An arginine on an exposed loop is the most distinctive residue of this site on the target, an FHA domain-containing protein from Hyphomicrobiales. It offers a positive charge and a long side chain to pack against. A glycine and a proline follow it, and neighbouring strands provide a mixed polar and hydrophobic surface.

Target sequence: MLPHVTLTLARGPDFPDGSVDRGYEIDAPLDADGQLDPALWLEQRVHCRVRRFWLGEPNRDGRLVHRQGGFGGGTWLIDYDDRTTDDDEPGYRLGSHRFIKGEYVSIRDDDTMRTFRVSHVRRS

Starting binder, a 94-residue miniprotein: GRRRMFLEFQEFLPAAIATGDLDILRDAFYQLANFFYEYFIELPDDPDDGESEEEAQEQLLYILAFTEIFLKYDPDNRKALEFKKELKAFIRSR

Here is the predicted structure of the unmutated complex.
Amino acid sequence: MLPHVTLTLARGPDFPDGSVDRGYEIDAPLDADGQLDPALWLEQRVHCRVRRFWLGEPNRDGRLVHRQGGFGGGTWLIDYDDRTTDDDEPGYRLGSHRFIKGEYVSIRDDDTMRTFRVSHVRRS
Amino acid sequence: GRRRMFLEFQEFLPAAIATGDLDILRDAFYQLANFFYEYFIELPDDPDDGESEEEAQEQLLYILAFTEIFLKYDPDNRKALEFKKELKAFIRSR
């Protein structure tokens, strides 16, 4: 079973109190250091599910995708199941982040780079 | 743009400092570090922001000042220590 990670919006200028109702839930292919592992992703890719939850908007479900190559040695992105949104968003620095409780992860969400806190990691 | 976002940080960061709350200050530090990488390292698309080198320098020094304040609250934070070193080198290289 892949680790289940919960990310919640950190406090910042636009949300001074942060938000537990805005974030992501990810079944993440993590290595021992808590970083995304392309080899484990490839092996387990049908299980690498993502849910975006954002207060006042419908949940969006998708999958985590690793795209090999390019400048920077590969990228991670979220490929949403719905077809009514532009989901070709590069996963800036997702591969350099550690998904460990209390760490921080930056995700570009609707063309805004936002900072999330890893609030929970459940290992099966 | 960078100028607008920086003005929002200038309102948010003093309020965060006034709380003296490490969890709030930690969130604020990571938000500010993300702002630095997005707008100084990954570079803005549009030079129309009208920002001068003097403006950029003032913003960078402000980011450094907050980083140093944060390290007084969380002095063994390795990410903040590395960020401070990187930021100083970046400022010096301009």
């Amino acid at each position: 079973m892949l680790p289940h990670v919960t990310l919640t919006l950190a406090r910042g200028p636009d949300f001074p109190d942060g938000s537990v109702d805005r974030g992501y839930e990810i079944d993440a292919p993590l290595d021992a250091d808590g970083q995304l592992d392309p080899a484990l992703w490839l092996e387990q890719r049908v299980h690498c599910r993502v849910r975006r939850f954002w207060l006042g908007e419908p949940n969006r479900d998708g999958r985590l995708v690793h795209r090999q190559g390019g400048f920077g040695g590969g990228t991670w992105l979220i490929d949403y199941d719905d077809r009514t949104t532009d989901d070709d968003e590069p996963g800036y620095r997702l591969g350099s982040h550690r998904f460990i409780k209390g760490e921080y992860v930056s995700i570009r969400d609707d063309d805004t780079m936002r900072t999330f806190r890893v609030s929970h990691v459940r290992r099966s | 743009g960078r100028r607008r976002m920086f003005l929002e940080f200038q309102e948010f960061l003093p309020a965060a400092i006034a709380t003296g709350d490490l969890d709030i200050l930690r969130d604020a530090f990571y938000q500010l570090a993300n702002f630095f990488y997005e707008y100084f390292i990954e570079l803005p698309d549009d030079p129309d922001d009208g920002e001068s080198e003097e403006e950029a320098q003032e913003q960078l020094l402000y980011i450094l000042a907050f980083t140093e304040i944060f390290l007084k609250y969380d002095p063994d934070n390795r990410k903040a220590l590395e960020f401070k070193k990187e930021l100083k080198a970046f400022i010096r290289s301009r």

All structures and outcomes here are computed predictions, with no affinity measurements behind them.

In the starting model, binder F9, F12 and I24 lie against the target loop from R11 to P13. The binder's second helix runs across the site, with D27 and Q31 at the loop, R26 and Y30 against target Y104, and N34 and E38 reaching target S106 and R108. Each mutant is built on the running best, initially this design, and compared with it.

## Mutant 1: F12->L + E51->D

The predicted effect of F12->L + E51->D is strongly negative. Binder F12, in the first helix, covers target R11, G12 and P13, while E51 sits in a loop with no lasting target contact. The mutant cannot be placed reliably on the target. Loss of the broad aromatic face is the likelier cause, although the swaps are not tested separately, and neither is kept.

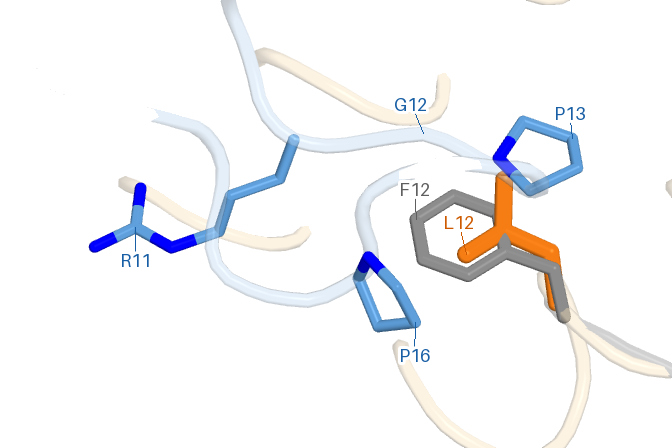
F12->L overlaid on the earlier pose, with the old side chain gray, the new one orange, and target R11, G12, P13 and P16 blue. These views use one predicted model apiece and draw its polar contacts as dashes; a bond that most other predictions lack is treated as absent in the text.

## Mutant 2: N34->V

With N34->V, predicted affinity is lower. The asparagine, in the second helix, hydrogen-bonds to target S106, and the valine version has no dependable binding mode. Valine branches close to the backbone, which may suit neither the helix nor the space against the target's strands. The starting design remains the running best.

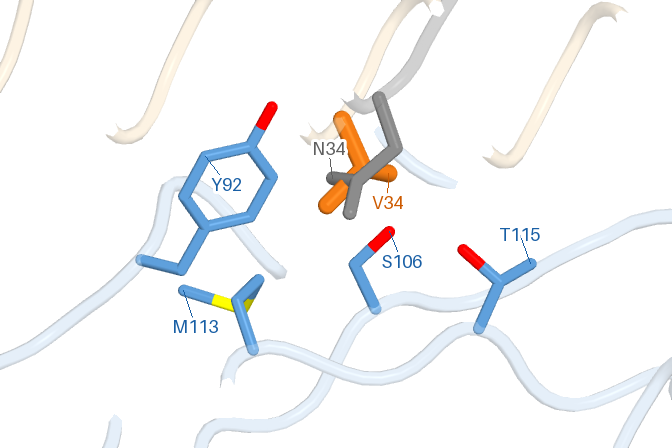
N34->V beside target Y92, S106, M113 and T115.

## Mutant 3: K79->D

K79->D outperforms the start in silico by a wide margin and becomes the running best. The lysine, in the fourth helix, forms a salt bridge with target E103. Aspartate instead pairs with target R98 and rests against L94, though it also lies near the like charge of E103. The new contacts may outweigh that repulsion, so an existing salt bridge need not be a position's best option.

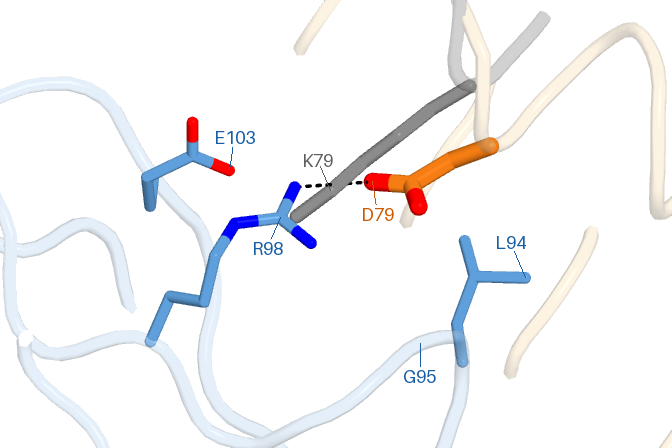
K79->D with target L94, G95, R98 and E103.

## Mutant 4: I24->Q + N34->D

Predicted affinity is much lower for I24->Q + N34->D, and the pair is dropped. In the running best, binder I24 leans on target R11, while N34 hydrogen-bonds to target S106 and the backbone of M113. No convincing complex emerges for the mutant. Glutamine may be a poorer partner for the hydrocarbon stem of the arginine, but this comparison cannot divide the blame between the swaps.

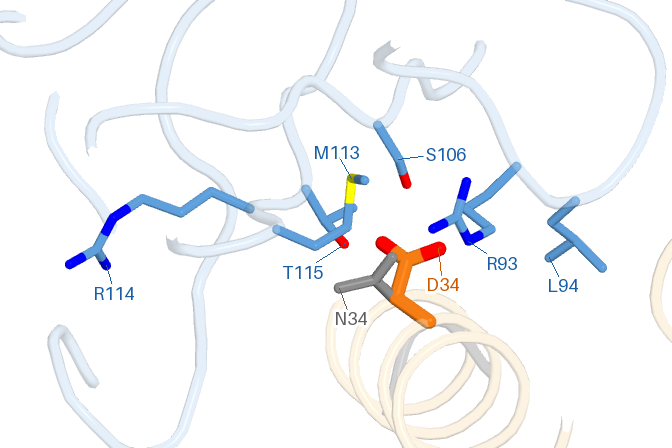
N34->D overlaid on the earlier pose, near target R93, L94, S106, M113, R114 and T115.

## Mutant 5: E8->K + Q31->S

Together, E8->K + Q31->S have a positive predicted effect, and both are carried forward. In the first helix, E8 only grazes target P13, whereas lysine lies against it and forms a salt bridge with target D14. Binder M5 also gains contact with P13.

At position 31, serine keeps glutamine's hydrogen bond to the target R11 backbone but gives up the one to A10, along with packing against R11, G12 and T115. The new charge pair is a plausible source of the gain, though neither swap is isolated.

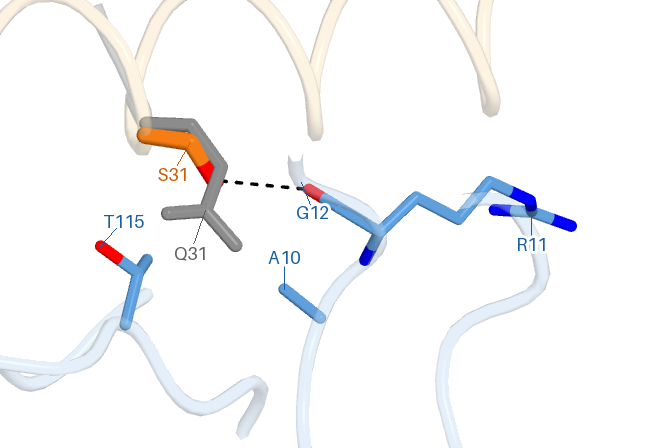
Q31->S among target A10, R11, G12 and T115.

## Mutant 6: E38->Q

E38->Q leaves predicted affinity about the same. Glutamine preserves the packing and backbone hydrogen bond with target M113 but loses the salt bridge to R108. Binder E42, a turn further along the second helix, takes up that bridge, which may explain why removing the charge costs so little. The running best keeps E38.

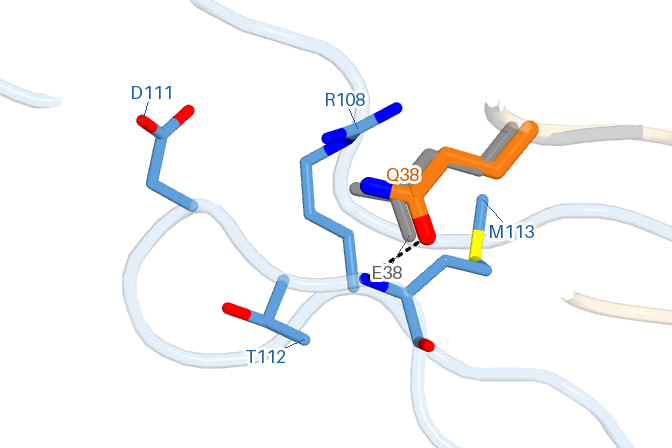
E38->Q facing target R108, D111, T112 and M113.

## Mutant 7: D27->L + E42->Y

The mutant carrying D27->L + E42->Y severely underperforms in silico and is set aside. Binder D27 nestles against target A10, R11 and Y104, forming a salt bridge with R11 and hydrogen bonds to its backbone and to Y104. E42 has no persistent contact in the running best. The mutant's placement is uncertain, probably because a leucine side chain supplies neither charge nor hydrogen bonds, although the tyrosine may contribute.

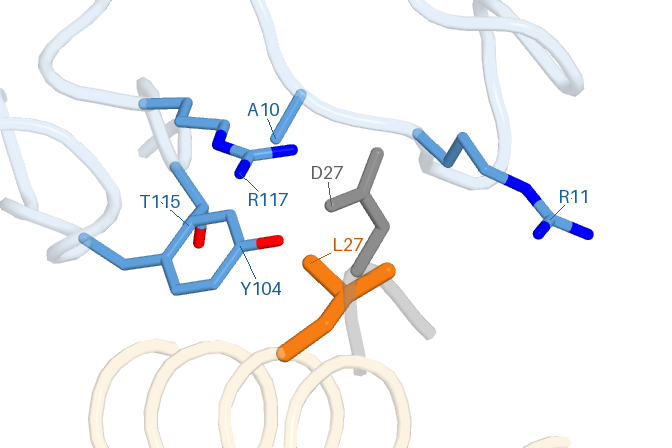
D27->L with target A10, R11, Y104, T115 and R117.

## Mutant 8: D23->S + S31->P

For D23->S + S31->P, the predicted effect is sharply negative, so neither swap is retained. Binder D23 merely brushes target R11 and Y104, while S31 hydrogen-bonds to the R11 backbone. The mutant yields no trustworthy pose. Proline is the main suspect, since it lacks the amide hydrogen that a helix relies on and could distort the second helix in the middle of the interface.

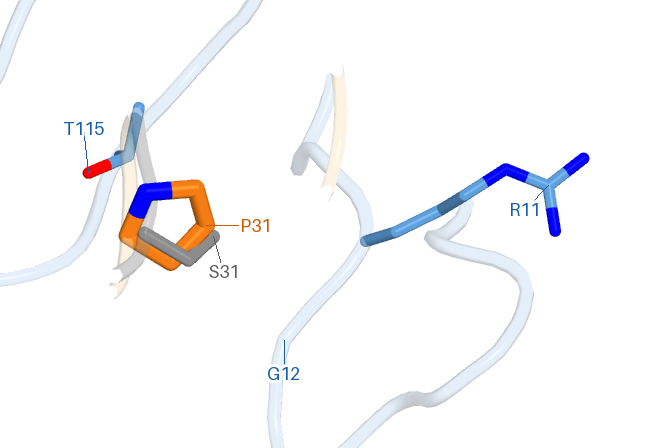
S31->P next to target R11, G12 and T115.

## Mutant 9: N34->A

The predicted effect of N34->A is roughly neutral, and the running best stands. Asparagine hydrogen-bonds to target S106 and the M113 backbone and packs against M113, whereas alanine makes only glancing contact with S106, M113 and T115. Those bonds apparently bring little net benefit, perhaps because polar groups must shed water to form them. This also suggests that valine's earlier problem lies more in its shape than in a missing bond.

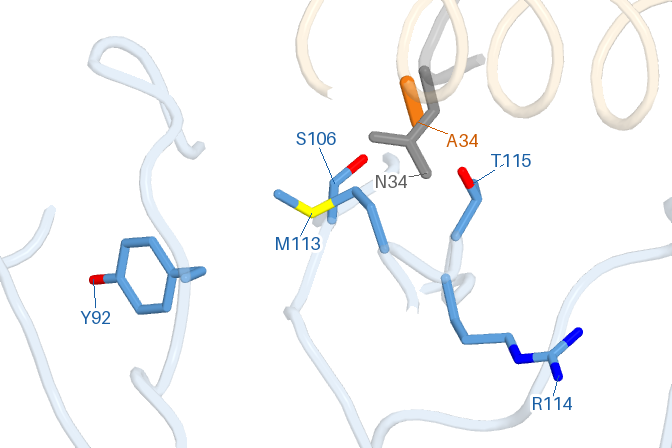
N34->A opposite target Y92, S106, M113, R114 and T115.

## Mutant 10: D27->Q

Predicted affinity is far lower with D27->Q, which is discarded. Glutamine still touches target A10, R11 and Y104 and bonds to the R11 backbone, but the salt bridge and the hydrogen bonds to Y104 disappear. New contacts from binder Y30 to target T115 and from binder E42 to target R108 do not compensate. This single swap suggests that the position needs a short, charged side chain as well as packing.

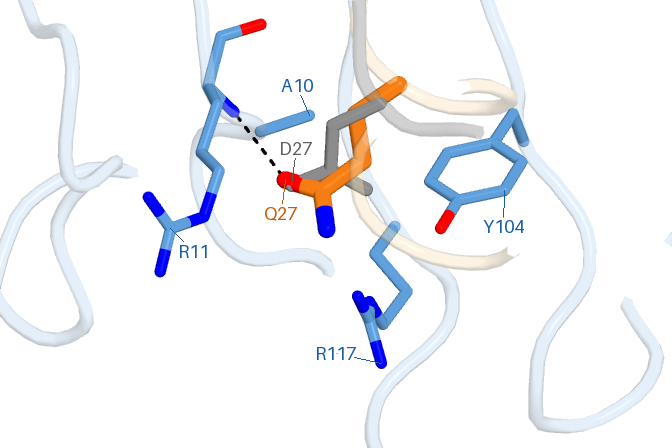
D27->Q amid target A10, R11, Y104 and R117.

## Mutant 11: N34->D + E38->D

N34->D + E38->D gives higher predicted affinity and becomes the running best. Binder D34 keeps the hydrogen bond to target S106 and adds one to T115, while the shorter D38 preserves the salt bridge with target R108. Both still lie against target M113, but neither bonds to its backbone any longer.

Short carboxylates may fit this polar patch well, though the credit here belongs to the pair. The result also points to I24->Q as the likelier problem in mutant 4, bearing in mind that the surrounding sequence differs.

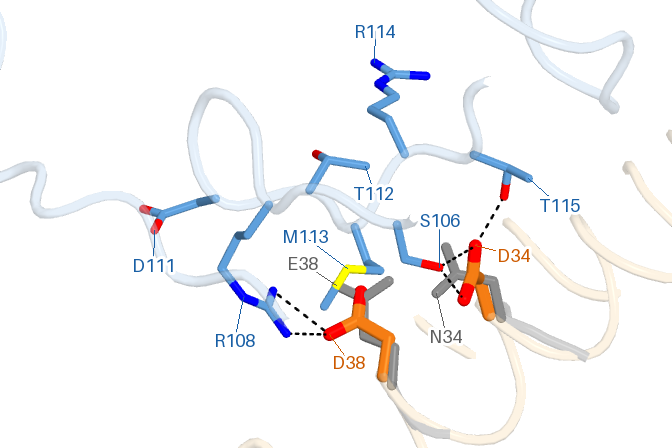
N34->D + E38->D with target S106, R108, D111, T112, M113, R114 and T115.

## Mutant 12: F12->T + Y30->N

In silico, F12->T + Y30->N greatly underperforms the running best. Binder F12 spans target R11, G12, P13 and P16, and Y30 rests on target Y104. Neither smaller, polar replacement holds a steady contact, and the binder adopts a different pose. The rings probably help seat the two helices, though their separate contributions are unresolved. Both stay.

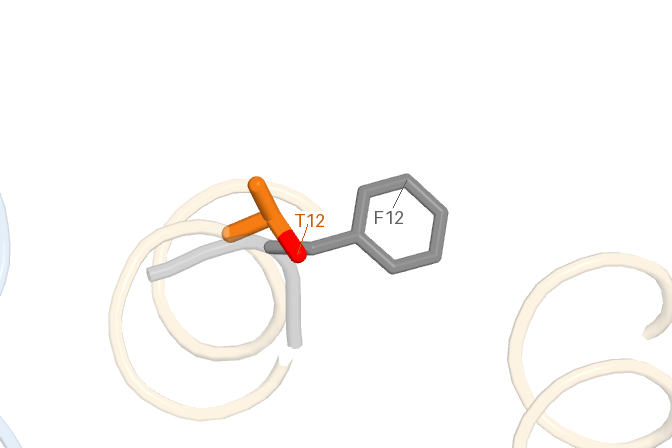
F12->T with the earlier binder overlaid on the mutant's pose, and no target residue near enough to draw.

## Mutant 13: S31->N

S31->N performs on a par with the running best in silico, so serine is retained. Asparagine maintains the hydrogen bond to the target R11 backbone and adds packing against G12, P13 and T115, without evident benefit. Glutamine, serine and asparagine all make that backbone bond, suggesting that this position accepts polar side chains of several sizes.

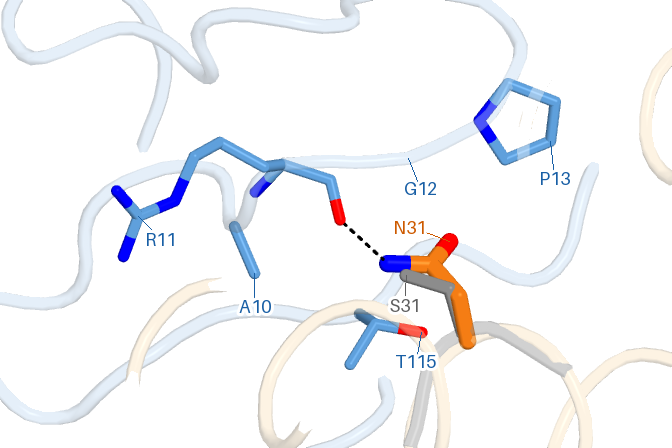
S31->N alongside target A10, R11, G12, P13 and T115.

## Mutant 14: R26->F + Y30->V

R26->F + Y30->V has a large negative predicted effect and is not adopted. Binder R26 and Y30, a helical turn apart, both press against target Y104, and the mutant has no well-defined position on the target. Hydrophobicity alone seems insufficient here, with reach and shape likely to matter too. Both mutants that replace Y30 fare poorly, but each carries a second swap.

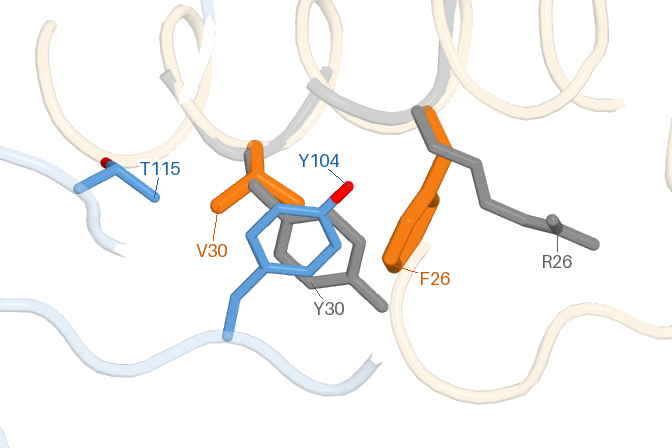
R26->F + Y30->V near target Y104 and T115.

## Mutant 15: D34->N + I69->L

Predicted affinity is lower after D34->N + I69->L, leaving the running best unchanged. Like aspartate, asparagine bonds to target S106 and T115 and touches M113. Position 69, in the third helix, has no stable target contact either way, and binder Y30 even gains a backbone hydrogen bond to T115. The contacts do not explain the loss, which could reflect the missing charge or altered packing within the binder.

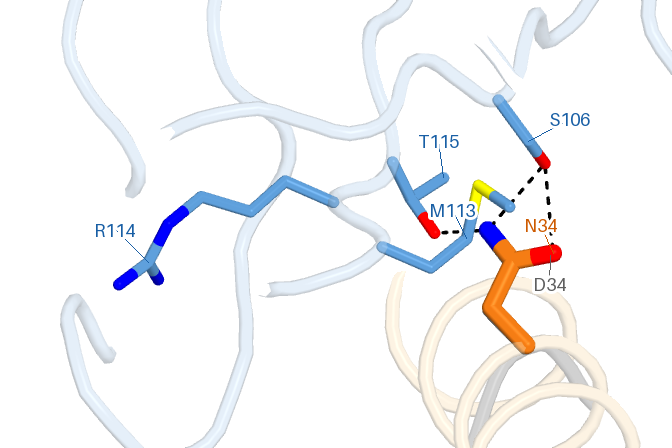
D34->N beside target S106, M113, R114 and T115.

## Mutant 16: D27->T

D27->T underperforms heavily in silico and is rejected. Where aspartate engages both target R11 and Y104, the threonine version gives no reliable complex. Threonine is small and polar, but also branched and uncharged. Together with the leucine and glutamine results, this suggests that the carboxylate is what the position requires.

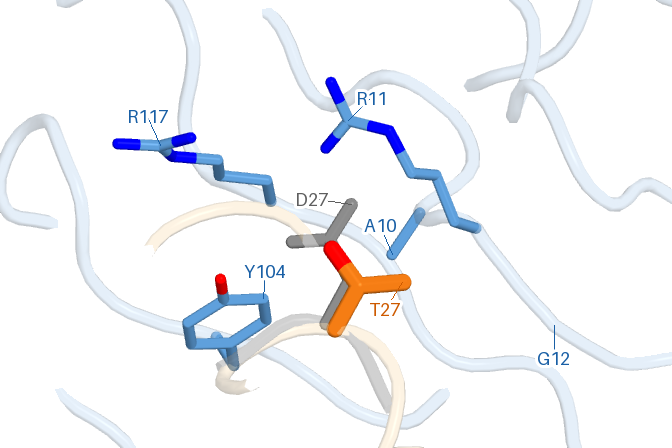
D27->T overlaid on the earlier pose, with target A10, R11, G12, Y104 and R117.

## The design and its interface

The best design overall is mutant 11, which differs from the start by E8->K + Q31->S + N34->D + E38->D + K79->D. Its predicted affinity is much higher, and its interface is modelled with confidence.

Final sequence: GRRRMFLKFQEFLPAAIATGDLDILRDAFYSLADFFYDYFIELPDDPDDGESEEEAQEQLLYILAFTEIFLKYDPDNRDALEFKKELKAFIRSR

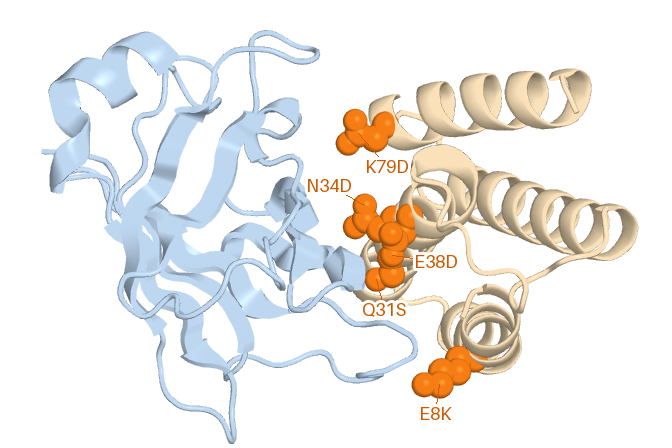
The whole final complex, with the target pale blue, the binder pale orange and the side chains that differ from the start as orange spheres.

Against this target, the predictions favor an aspartate at binder position 27, linking target R11 and Y104. Around it they favor an aromatic F12 over the target loop, a hydrophobic I24 against R11, and the long R26 and aromatic Y30 on Y104, although the evidence for these comes from paired swaps.

On either side, the favored designs place a lysine at position 8 near target D14, and aspartates at 34 and 38 facing target S106, T115 and R108. A small polar residue suffices at 31. Aspartate is strongly preferred to lysine at 79, but its bridge to target R98 is absent from the final model, so the reason remains uncertain.

The predictions argue against neutral replacements at 27 and valine at 34 and, less directly, against proline at 31 or smaller residues in place of the rings at 12 and 30.